Edits to a minibinder against a bacterial BrnT family toxin

Target, a BrnT family toxin: MCVGQVVFEWNNEKNAKNKKKHGVDFEEAITIFFNMPLRVVFDPDHSEKEDRYIAIGISIKSRTLVVVHCESEDGKLVRIISARKATKNEAKILLGE

Starting binder, 63 residues: GPIYRLRLKLELPKDADLSEDEIREYLQEQVKEFAKENGMDEEEALEMFAPFIEMAVEEAKSQ

Folding the sequences together gives this model.
């Protein structure tokens, strides 16, 4: 009996570039999906070929992150595109302020 | 460049009568196996996926 399932994927070179540029690797980025609070919004400007989303959440390192990702139609595959620290205003959105 | 992929699937035997503690332990062992397969530290993986494990415990109890 399956009681939970998730698949994450990313391009290793993009992960390295993201870490250099933003100080966030994708290994940390995915941790926001397993923590509360978490806000996920659809990104219509980039959803022509695949559903693109923006997630805001708190990582295992206690940082508020903004994570851009794509999901399969069934939501079981999550491809990480980019990740960075949230701004103060974005962190307020997560808290419902 | 090459694509890195992490797959985590948490499963229980369909007809097993497990207590909540037994369910949690069974799922924790699966996260440890996942960590080994992906070169992750076991304690870090358990911490990282603790909320996912708890959601899976609740899913198991509702079935």
């Amino acid at each position: 009996m399956c009681v939970g399932q998730v698949v994450f994927e990313w391009n290793n070179e993009k992960n390295a570039k993201n870490k250099k540029k933003h100080g966030v690797d994708f290994e940390e980025a995915i941790t926001i999906f397993f923590n509360m609070p978490l806000r996920v919004v659809f990104d219509p400007d980039h959803s022509e070929k695949e559903d693109r989303y923006i997630a805001i959440g708190i990582s295992i390192k206690s940082r508020t992150l903004v994570v851009v990702h794509c999901e399969s139609e069934d939501g079981k595959l999550v491809r990480i595109i980019s990740a960075r620290k949230a701004t103060k205003n974005e962190a307020k959105i997560l808290l419902g302020e | 460049g090459p694509i890195y992929r992490l797959r985590l699937k948490l499963e229980l035997p369909k007809d097993a009568d497990l207590s909540e503690d037994e369910i949690r332990e069974y799922l924790q062992e699966q996260v440890k196996e996942f960590a080994k397969e992906n070169g992750m530290d076991e304690e870090e993986a358990l911490e990282m996926f603790a909320p996912f494990i708890e959601m899976a415990v609740e899913e198991a109890k509702s079935q």

The site comprises a target strand running from M1 to N11, the adjoining N12, and a neighbouring surface that includes I30, T31, F34 and I60. The binder pairs its own strand with the target strand through backbone hydrogen bonds and lays its second helix over the neighbouring surface. All structures and binding effects described here are computed, and none has been measured.

The first candidate carries M48V, in the binder's second helix. Under this edit, predicted affinity moves upward. The methionine rests on target T31, whereas the valine meets target F34 and I60, and binder L8 also comes to touch F34. A compact branched side chain may settle better among these hydrophobic groups. This candidate becomes the working design.

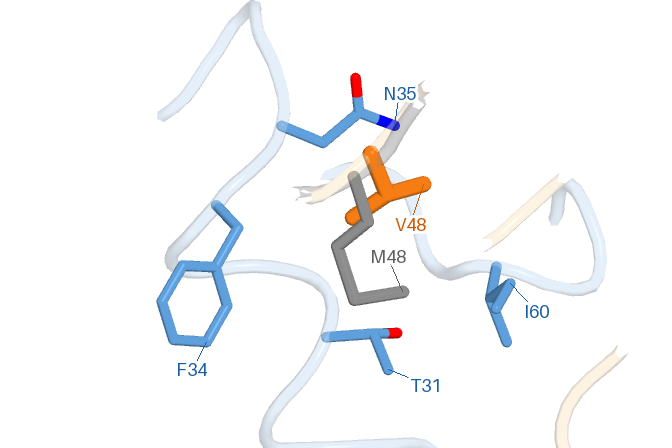
M48V near target T31, F34, N35 and I60, with the old binder laid onto the new pose (old side chain gray, new orange, target blue). Each close-up shows one of several predicted models, with close polar atoms joined by dashes; only those that persist from model to model count as bonds in the text.

Next come L8V and L10I, both in the binder strand. Predicted affinity is sharply diminished, and no reliable complex emerges. In the working design, L8 pairs with target V6 and reaches F34, while L10 pairs with target V3 and G4. Beta-branched residues usually suit strands, so the trouble may be side-chain fit, at either position.

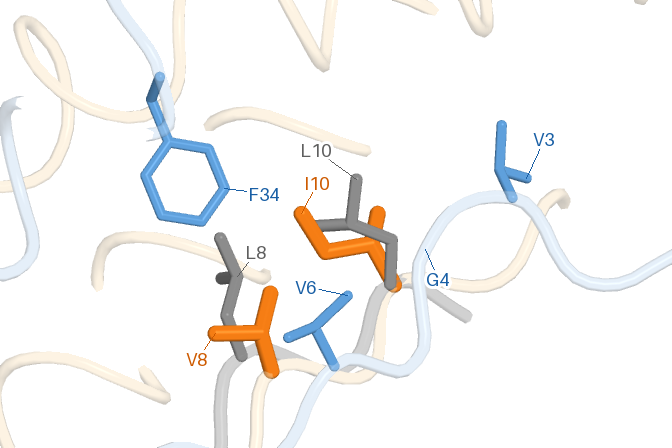
L8V and L10I with target V3, G4, V6 and F34.

With K9E in the strand and A45I in the second helix, the binder is predicted to perform far worse than the working design, and its placement becomes uncertain. Binder K9 lies along target C2 and Q5, and A45 only grazes target I60. Either the charge reversal or the added helix bulk could be responsible.

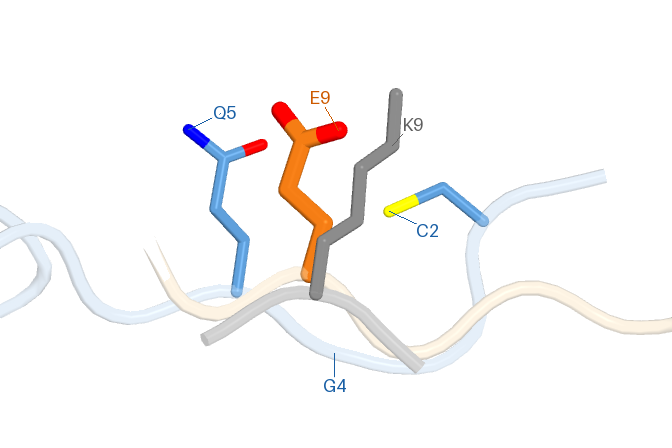
K9E with target C2, G4 and Q5.

Under F49A, in the second helix, modelled affinity falls steeply. The binder's phenylalanine sits against target F34, and with alanine no dependable pose is found. Because this edit comes alone, it shows that the position matters, probably because a methyl group cannot fill the space of an aromatic ring.

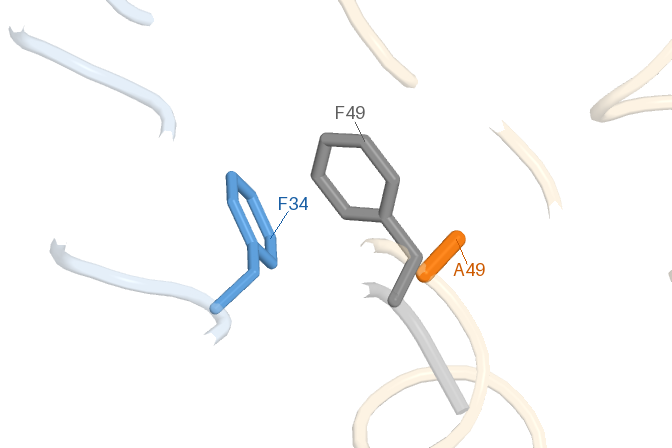
F49A with target F34.

For R7L in the strand with F52M in the second helix, predicted affinity is greatly reduced, and the binder has no convincing position on the target. Binder R7 hydrogen-bonds to target Q5 and touches V7, while F52 covers target G4, Q5 and F34. The pair removes both a polar group and a flat ring, and their effects cannot be separated.

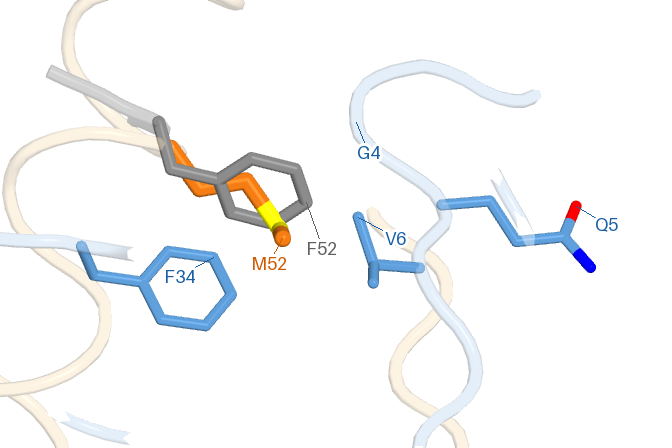
F52M with target G4, Q5, V6 and F34.

Against the target, the form with L8Y in the strand and E44D in the second helix is computed to perform much worse, without a trustworthy pose. Tyrosine may crowd the space where binder L8 meets target F34. Aspartate also shortens binder E44, which leans on target I60.

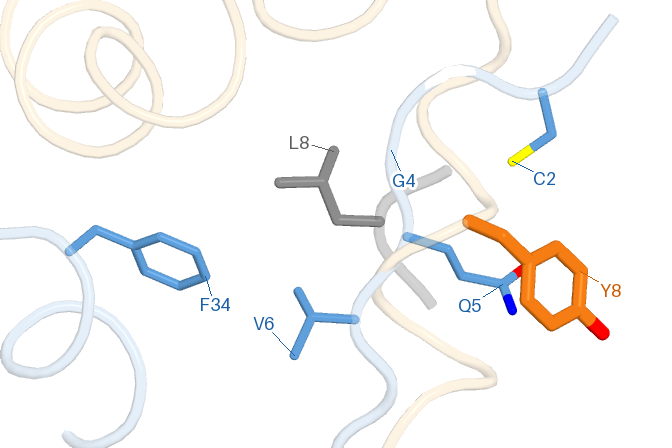
L8Y with target C2, G4, Q5, V6 and F34, the variant laid onto the earlier design's pose.

Under the strand edits I3V and R7H, predicted affinity hardly moves. Binder I3 touches target E9, W10 and N11, of which valine keeps only E9. Histidine preserves the arginine's hydrogen bond to target Q5 and its contact with V7. Both changes appear tolerated, but neither is carried forward.

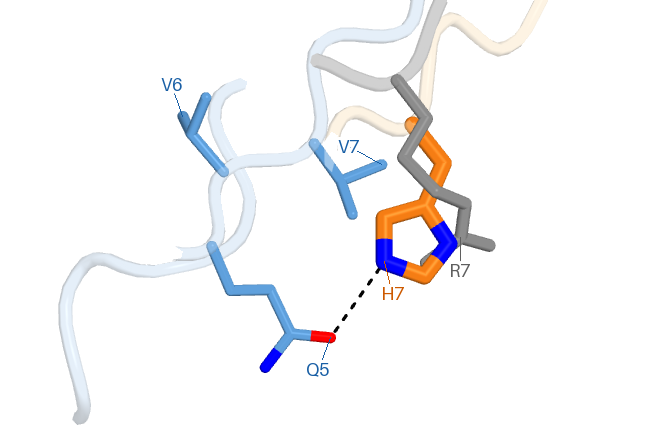
R7H with target Q5, V6 and V7.

For Y4M in the strand with K14T in the following loop, predicted affinity improves over the working design. Methionine keeps the tyrosine's backbone pairing and side-chain contact with target W10, while giving up target N12. Threonine settles against target M1, which the lysine only brushes. Elsewhere, binder P2 gains a hydrogen bond to N12, and binder P51 reaches target N35 and M36. The gain cannot be assigned to one edit, and both join the working design.

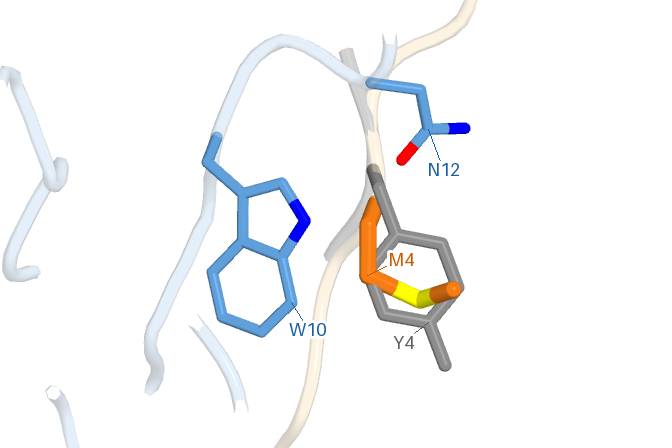
Y4M with target W10 and N12.

The next form, with M4R and L8Y in the strand, performs far worse in the prediction and cannot be docked with confidence. Arginine replaces a nonpolar partner of target W10 with a charged one, and tyrosine again enlarges the residue facing target F34. L8Y has now appeared in two steep losses, which casts suspicion on it, though it never comes alone.

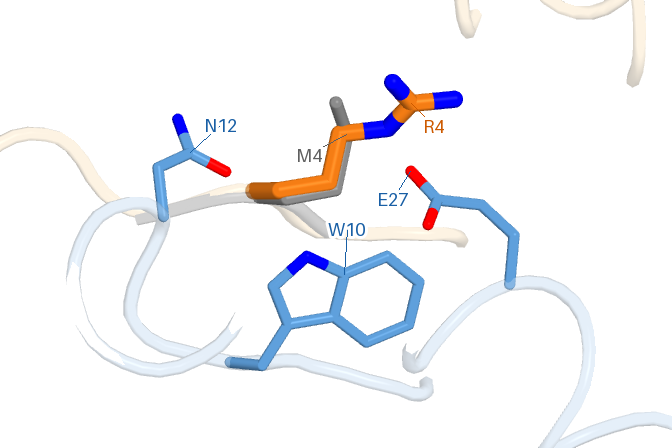
M4R with target W10, N12 and E27.

Under R7N, also in the strand, computed affinity stays about level. The arginine touches target V7 in this working design, and asparagine does likewise while hydrogen-bonding to target Q5. Contacts around the second helix reshuffle with no net benefit. The position seems to need neither length nor positive charge, and the working design is unchanged.

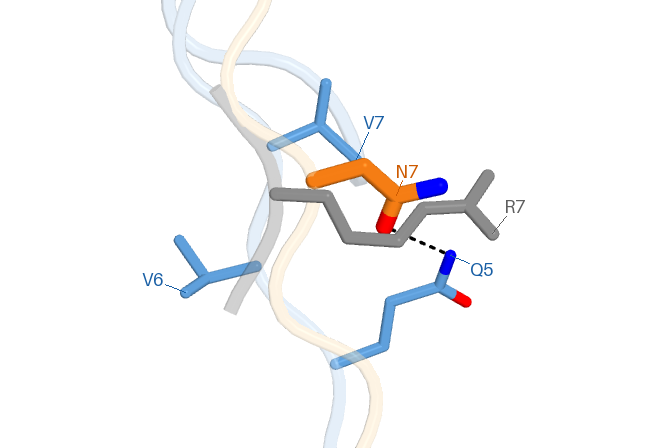
R7N with target Q5, V6 and V7.

With L6I in the strand and F52Y in the second helix, predicted affinity is improved. Isoleucine keeps the leucine's backbone pairing with target F8 and its contact with W10, and additionally reaches target I30. Tyrosine holds the ring against target G4 and F34 and adds a hydrogen bond to the backbone of Q5, presumably through its hydroxyl. Either addition could account for the gain, and both edits are carried forward.

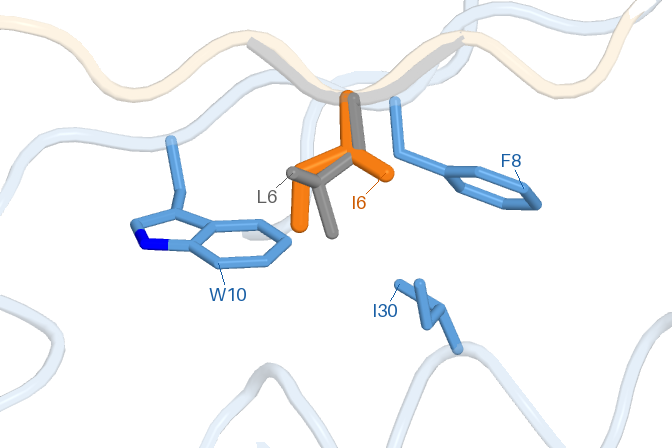
L6I with target F8, W10 and I30.

The form with I3N in the strand and L18M in a loop is expected to bind much more weakly, and its pose is unresolved. Binder I3 rests against target W10 and N11, whereas L18 has no lasting target contact. Losing a hydrophobic side chain beside W10 is the more direct explanation, although L18M could disturb the binder's own fold.

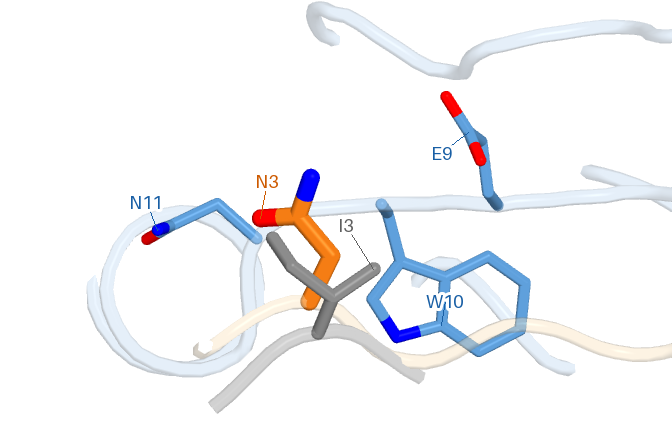
I3N with target E9, W10 and N11.

Under K9T in the strand and V48I in the second helix, predicted affinity drops sharply. The complex still forms in the model. Threonine trades the lysine's contacts along target C2 and Q5 for a hydrogen bond to Q5, and isoleucine touches target N35 and I60 just as valine does. These contacts do not explain so large a loss.

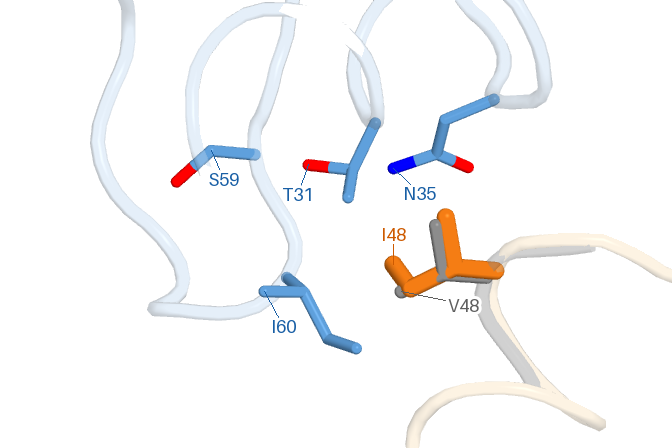
V48I with target T31, N35, S59 and I60.

For P2N in the binder's opening loop with R7K in the strand, predicted affinity is roughly retained. Asparagine keeps the proline's hydrogen bonds to target N12, as suits an interaction made through the backbone. Lysine loses the arginine's hydrogen bond to target Q5 but lies along Q5 and V7. Neither edit is adopted.

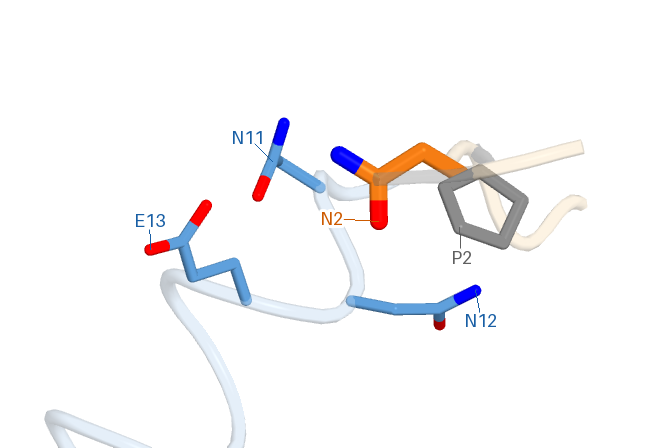
P2N with target N11, N12 and E13.

Against the target, the form with V48I and F49W, neighbours in the second helix, is modelled as far worse, with no credible binding pose. Both edits add bulk, one where binder V48 meets target N35 and I60, the other where F49 meets target F34. Overcrowding is plausible, and would also fit the earlier loss involving V48I.

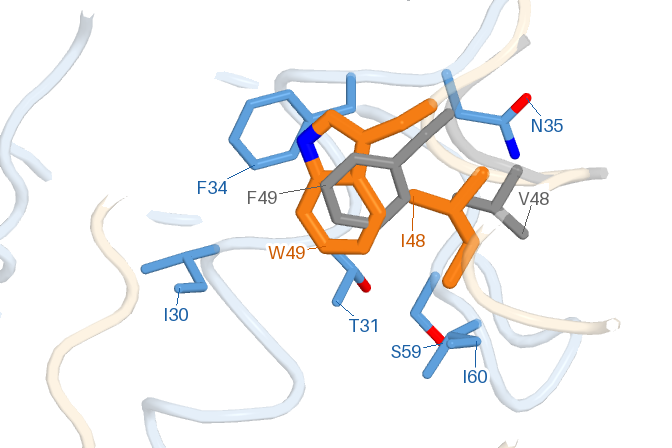
V48I and F49W with target I30, T31, F34, N35, S59 and I60, the variant laid onto the earlier design's pose.

Under the strand edits M4K and R5I, predicted affinity falls a long way, and the binder cannot be placed reliably. Lysine puts a charge where methionine lies against target W10. Isoleucine removes the salt bridge from binder R5 to target E9, at a position that also touches target V7. Either change may be to blame.

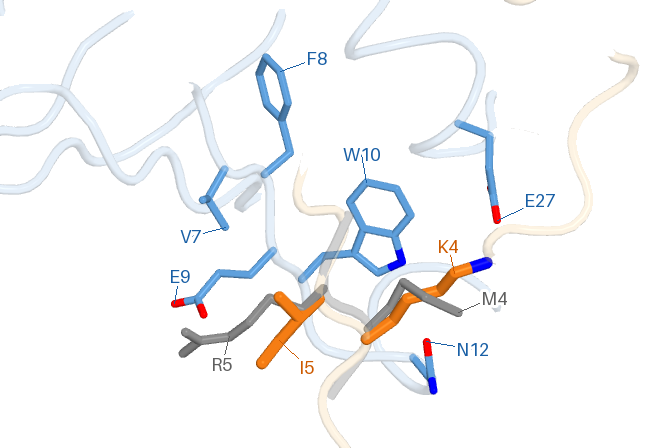
M4K and R5I with target V7, F8, E9, W10, N12 and E27.

The best design overall combines Y4M, L6I, K14T, M48V and F52Y. It is predicted to bind far better than the starting binder, with a confidently modelled interface.

Final binder: GPIMRIRLKLELPTDADLSEDEIREYLQEQVKEFAKENGMDEEEALEVFAPYIEMAVEEAKSQ

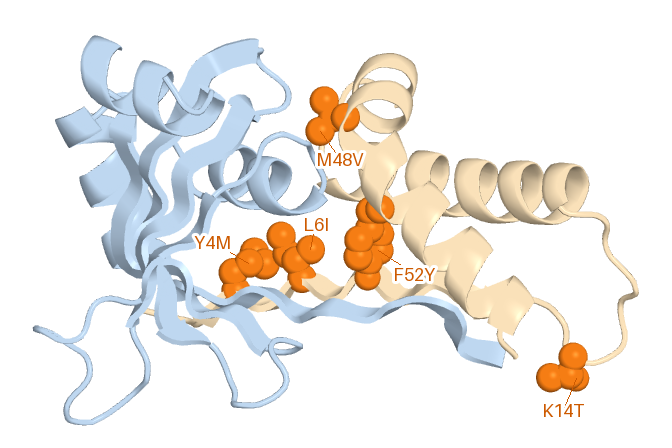
The whole final complex, with the target pale blue, the binder pale orange and the side chains that differ from the start as orange spheres.

The predictions favor a binder strand that pairs with the target backbone through positions 2, 4, 6, 8, 10 and 12. Around target W10 they favor nonpolar side chains: isoleucine or valine at binder position 3, methionine at 4 and isoleucine at 6, which also reaches target I30. Leucines at 8 and 10, arginine at 5 opposite target E9, lysine at 9 and threonine at 14 against target M1 are best kept, although the evidence comes from paired edits. Position 7 accepts varied polar residues, and position 2 accepts asparagine.

On the second helix, the predictions favor valine at binder position 48 beside target I60, phenylalanine at 49 against target F34, and tyrosine at 52, touching F34 and hydrogen-bonding to the backbone of target Q5. The clearest change to avoid is stripping the ring from position 49. Added bulk at 8, isoleucine at 48, tryptophan at 49, positive charge at 4 and asparagine at 3 all accompany large predicted losses, but always alongside another edit, so each is suspect without being individually established.